# Side-chain substitutions in a minibinder against NapD

The target was the chaperone NapD from Campylobacter peloridis.

Target sequence: MNLSSVLILTTEEKIEKLKEQIQKVPCCTIELVQDEKIIVVIESKNLNDELKAYKQLEQLDGVVSINMVFSYQDLDEEREKILKANLEINSFDEKLNNNDLEYYGNIYRKY

Starting binder sequence: GPPPRIPKVAFDAKTKEPVIYAIDSNGNIYPSDQVSKNEIRKMIKILEIQIELIKKTGRKKLLKDMKEGLEYLKSQLQ

All structures were computed, and every statement about binding rests on a prediction of the interface rather than a measurement.

## The first helix, first strand and loops

In trial 1, engineering K16→Y/I46→A into the starting binder, the initial reference, was predicted to loosen binding. Binder I46, in the first helix, had packed against target L7, N67 and V69, whereas alanine reached only N67. Y16, in the second strand, gained contact with target G105 and N106 as the pose shifted. The lost hydrophobic packing may have outweighed this gain, although neither substitution was tested alone.

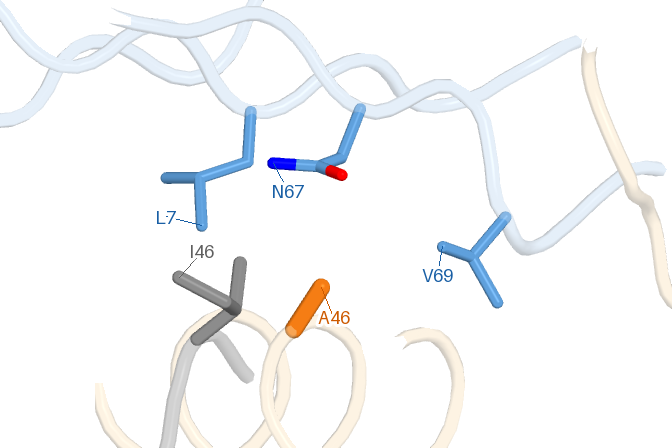
I46→A beside target L7, N67 and V69, with the old side chain in gray, the new one in orange and target residues in blue. Here and below, any dashes link polar atoms that lie close in one sampled model; some don't hold up in repeat predictions, and the text doesn't count them.

Once Q34→K was made in trial 2, the predicted interaction matched that of the reference. Neither side chain at this binder loop position touched the target consistently, which probably explained the tolerance despite a shifted pose.

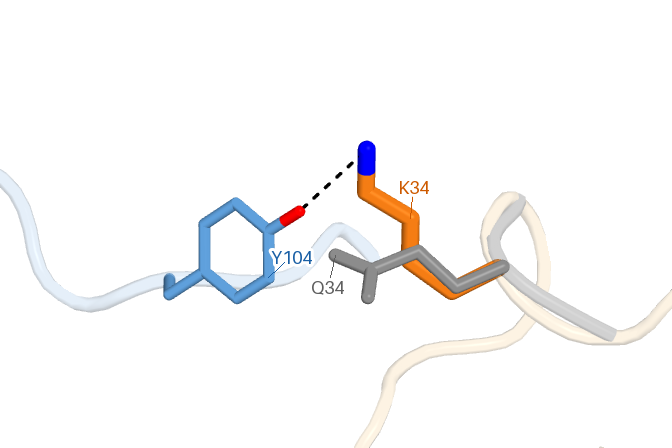
Q34→K near target Y104, with the old binder overlaid on the new pose.

With D12→V/R59→F in trial 3, the design became a far weaker binder in the prediction. Binder D12, in the first strand, had formed a salt bridge with target R79, and the loop residue R59 another with target E31. The variant could not be placed reliably. Hydrophobic side chains cannot replace such charge pairs, but the share due to each loss was unresolved.

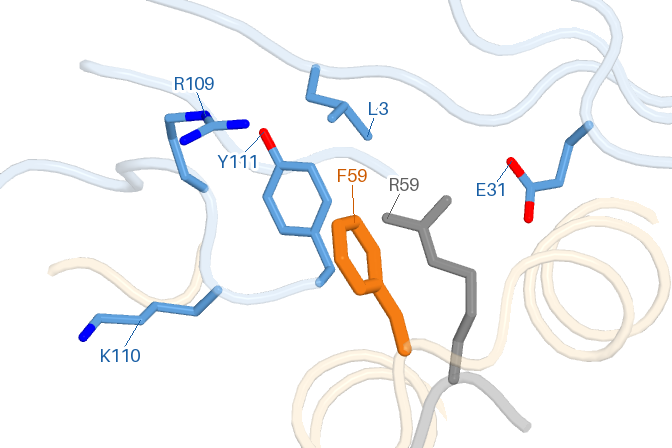
R59→F near target L3 and E31, with the variant overlaid on the earlier design's pose.

For F11→Y in trial 4, the computed outcome against the reference was flat. Tyrosine retained the packing on target F70 and Y72 and the backbone hydrogen bonds to S71 and Q73, suggesting that either ring suited this first-strand position.

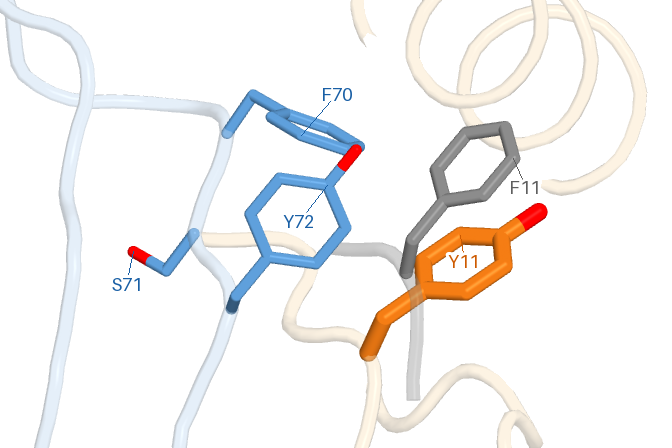
F11→Y with target F70, S71 and Y72.

When D33→T/L53→W was introduced in trial 5, the predicted verdict was a large impairment. Binder loop residue D33 had only grazed the target. In the first helix, W53 met the same target residues as leucine (L32, Q34, K37 and I39), but the pose moved, separating binder I49 from target K37 and binder K14 from target D76. The bulky indole may have displaced the binder, though it was not tested alone.

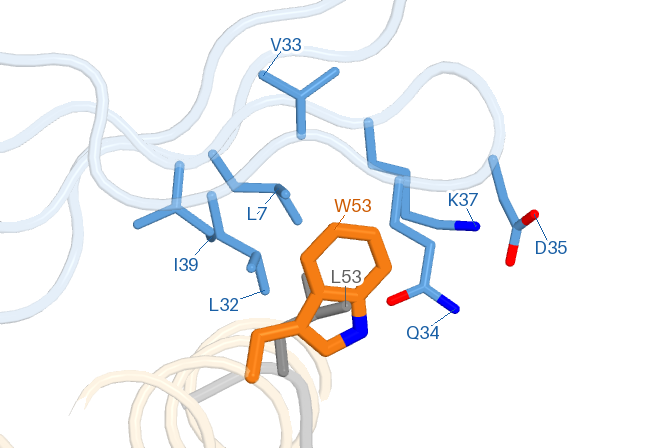
L53→W among target L32, Q34, K37 and I39.

## The second strand and the preceding loop

Engineered into the reference in trial 6, Y21→E/I23→R was predicted to weaken binding. Binder Y21 had hydrogen-bonded to target Q73 and packed on I82, while glutamate made only glancing contacts. R23 still lay against target L47. The pose shifted and the salt bridges of binder D12 and K14 broke, so new charges near hydrophobic surface may have unsettled the wider interface.

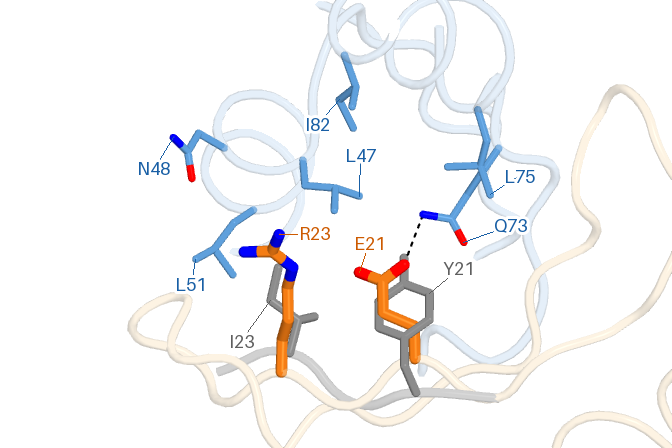
Y21→E/I23→R near target L47, Q73 and I82.

After K14→N was made in trial 7, the modelled interaction was preserved. This binder loop residue exchanged a salt bridge with target D76 for a hydrogen bond to D74. A neutral polar group apparently sufficed beside this acidic stretch.

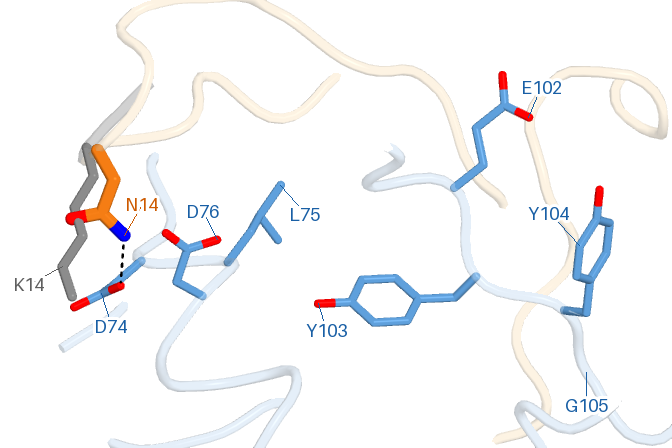
K14→N beside target D74, L75 and D76.

Once P18→F was introduced in trial 8, the design became a tighter binder in the prediction. Proline had made no lasting target contact from the second strand, whereas phenylalanine packed on target F70. The added aromatic contact plausibly drove the gain, and removing proline may also have suited the strand. The pose shifted, binder K8 lost its hydrogen bond to target S71, and binder D65 left target F70. This variant became the reference.

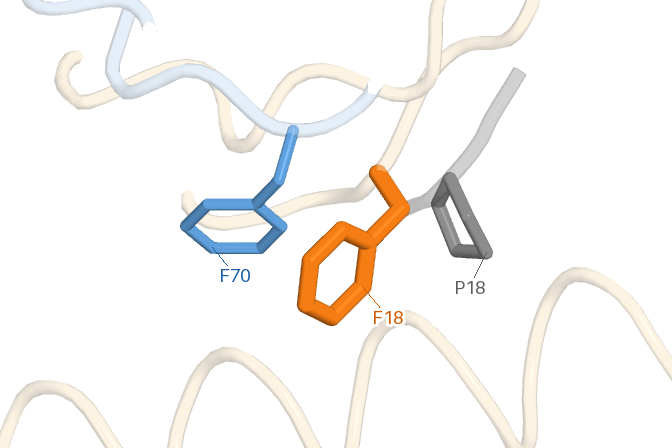
P18→F with target F70.

Compared with the new reference, A13→M/Y21→A in trial 9 was computed to be negative for binding. Binder M13, in the loop, kept its backbone hydrogen bond to target Q73 and added packing on Y72, Q73 and D74. Alanine at binder position 21 lost the tyrosine's contacts with target L47 and Q73. That loss may have contributed, but a penalty from methionine could not be excluded.

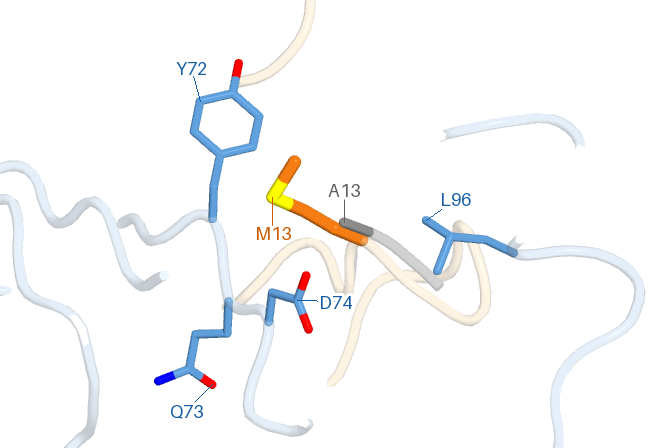
A13→M near target Y72, Q73 and D74, with the old binder overlaid on the new pose.

When K14→Y/Y21→V was introduced in trial 10, the predicted verdict was no appreciable change. Binder K14 had no stable contact in this reference, and tyrosine merely brushed target D76 and R79. V21 lost the target as A21 had, while the pose shifted and binder I29 moved onto target L47 and E78. The contacts of binder Y21 thus appeared dispensable in some settings and were unlikely to explain trial 9 alone.

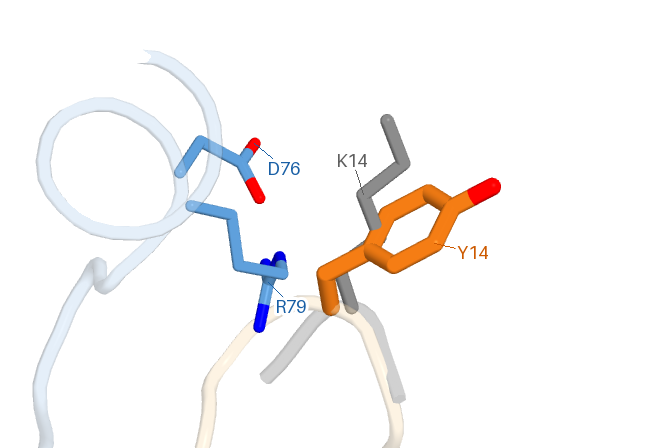
K14→Y near target D76 and R79.

## The helical face

In trial 11, engineering I46→R/L47→R into the reference was predicted to loosen binding greatly. These first-helix residues had covered target L7, N67, V69 and F70, and no dependable pose emerged without them. Burying charged side chains on this largely hydrophobic patch was probably costly, consistent with the preference for nonpolar packing suggested by trial 1.

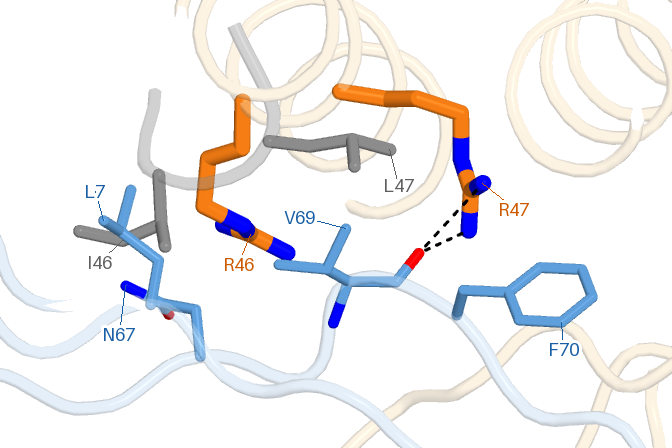
I46→R/L47→R with target L7, N67, V69 and F70.

Once Q50→E/D65→L was made in trial 12, the predicted interaction was strengthened. Binder E50, in the first helix, kept the glutamine's hydrogen bond to target S5 and its packing on L7 and I39. In the second helix, L65 gave up the aspartate's hydrogen bond to target Y72 but packed on both F70 and Y72. Binder K8 also regained its bond to target S71. Placing leucine against these rings was the likelier benefit, although the substitutions were not separated. Both were carried forward with P18→F as the reference.

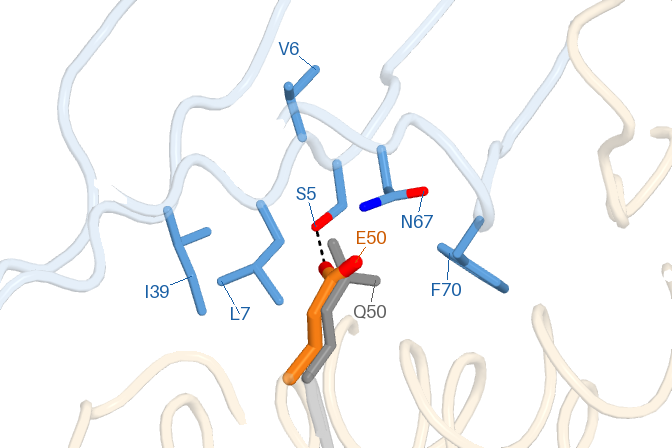
Q50→E with target S5, L7 and I39.

With K42→L in trial 13, the design was predicted to be neither a tighter nor a weaker binder. Lysine and leucine alike only skimmed target N67 from the first helix, leaving little surface for the added hydrophobicity to cover.

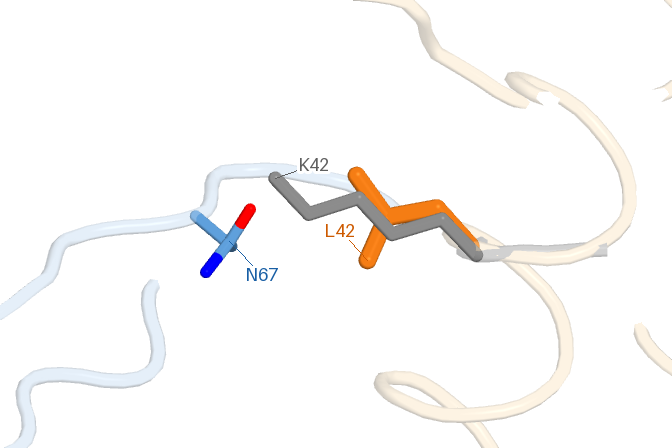
K42→L near target N67, with the old binder overlaid on the new pose.

## The paired strand and the interface rim

For V9→F/T57→A in trial 14, the computed outcome against the reference was strongly negative. In the first strand, binder F9 kept the backbone hydrogen bonds to target V69 and S71 and the packing on F70, but lost side-chain contact with V69. Binder I6 also left target M68. In the loop after the first helix, A57 retained little of the threonine's contact with target L32. Crowding by phenylalanine was plausible, but either substitution could have been responsible.

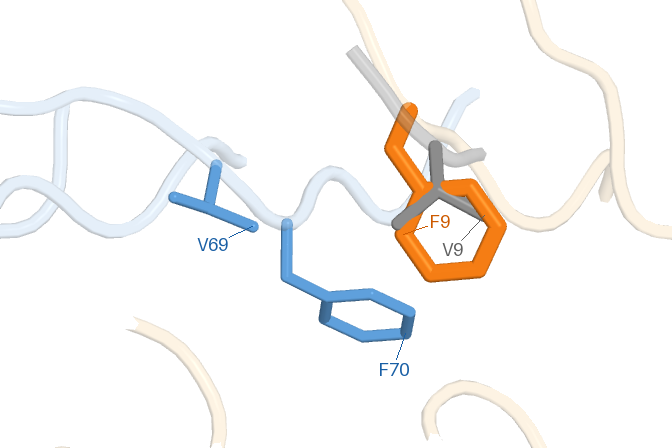
V9→F beside target V69 and F70, with the old binder overlaid on the new pose.

When N26→V was introduced in trial 15, the predicted verdict was no change. Both side chains at this binder loop position made only marginal contact with target L51, so their polarity probably mattered little.

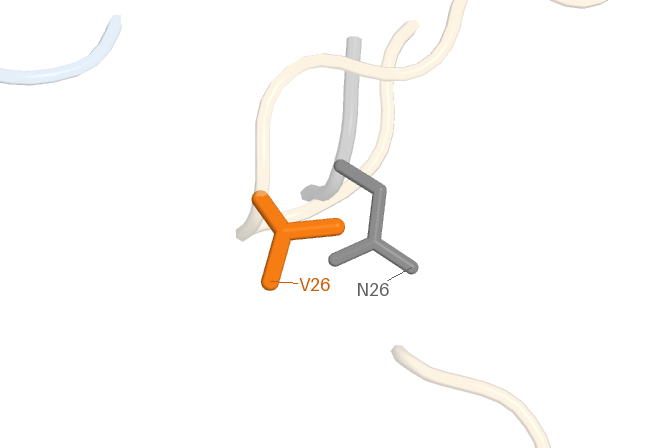
N26→V, with no target residue close enough to be drawn.

Engineered into the reference in trial 16, K56→N was predicted to preserve binding. The shorter side chain, at the end of the first helix, lost the hydrogen bond and packing with target Q34. New hydrogen bonds elsewhere, including one from binder R59 to the backbone of target E31, may have compensated.

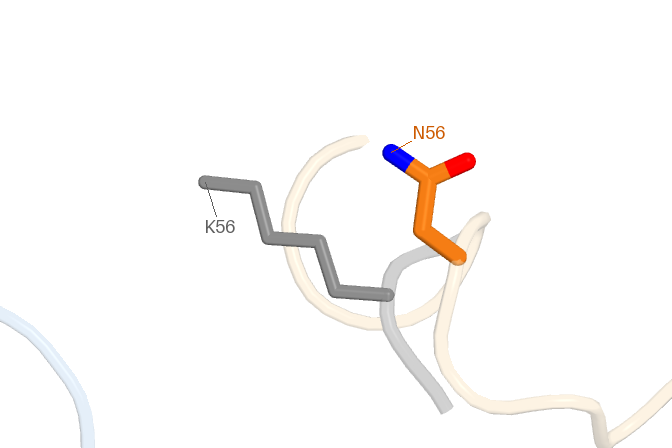
K56→N, with the old binder overlaid on the new pose and no target residue near enough to be drawn.

Once V9→A/K14→R was made in trial 17, the modelled interaction remained level with the reference. Binder A9 kept its backbone hydrogen bonds but lost packing on target V69 and F70. Binder R14 added a salt bridge with target D74 to the one with D76 and packed on L96, possibly offsetting that loss. Because alanine also lost V69 contact, bulk or T57→A seemed a better explanation for trial 14.

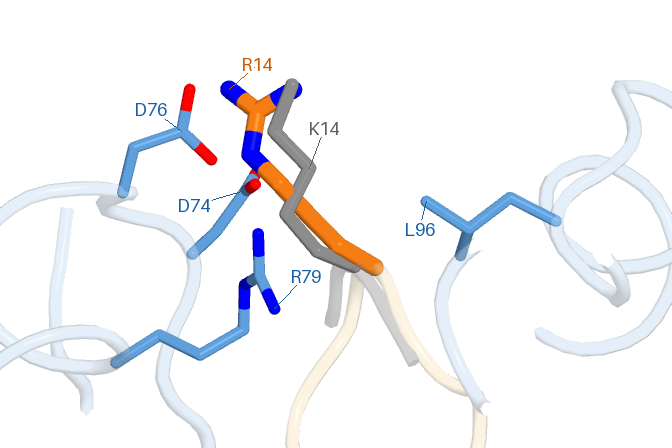
K14→R with target D74, D76 and L96, with the old binder overlaid on the new pose.

## The resulting interface

The best design came from trial 12 and carried P18→F/Q50→E/D65→L. Its interface was modelled with confidence, and it was predicted to bind more tightly than the starting design.

Final binder sequence: GPPPRIPKVAFDAKTKEFVIYAIDSNGNIYPSDQVSKNEIRKMIKILEIEIELIKKTGRKKLLKLMKEGLEYLKSQLQ

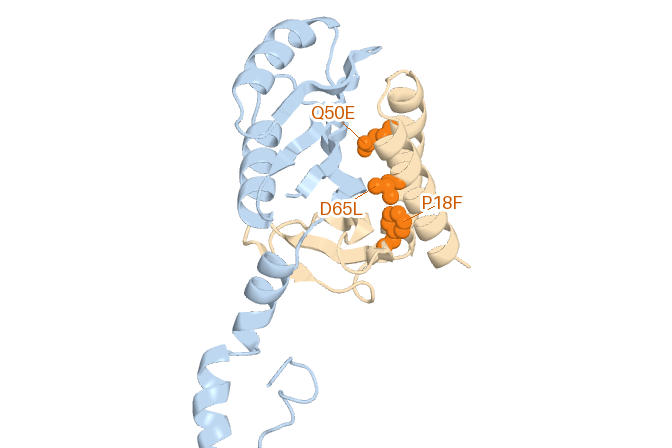
The final complex, with the target in pale blue, the binder in pale orange and side chains that differ from the start as orange spheres.

The predictions favored a binder strand whose backbone, at positions 9, 11 and 13, paired with target V69, S71 and Q73, with a small side chain at 9 and an aromatic one at 11. They also favored hydrophobic cover for target F70 and Y72, from binder L65 and F18, although the F18 contact was not present in every model. On the first helix, the preferred designs placed branched aliphatic residues at 46 and 53 against the target surface spanning L7, L32, I39 and V69, and a polar group at 50 to bond with target S5.

Binder positions 14, 26, 34, 42 and 56 tolerated change. Evidence on what to avoid came from paired substitutions and was less certain by position. The predictions disfavored large rings at 9 and 53, alanine at 46, charges at 46 and 47 or at 21 and 23, and the joint loss of the salt bridges from binder D12 and R59 to target R79 and E31.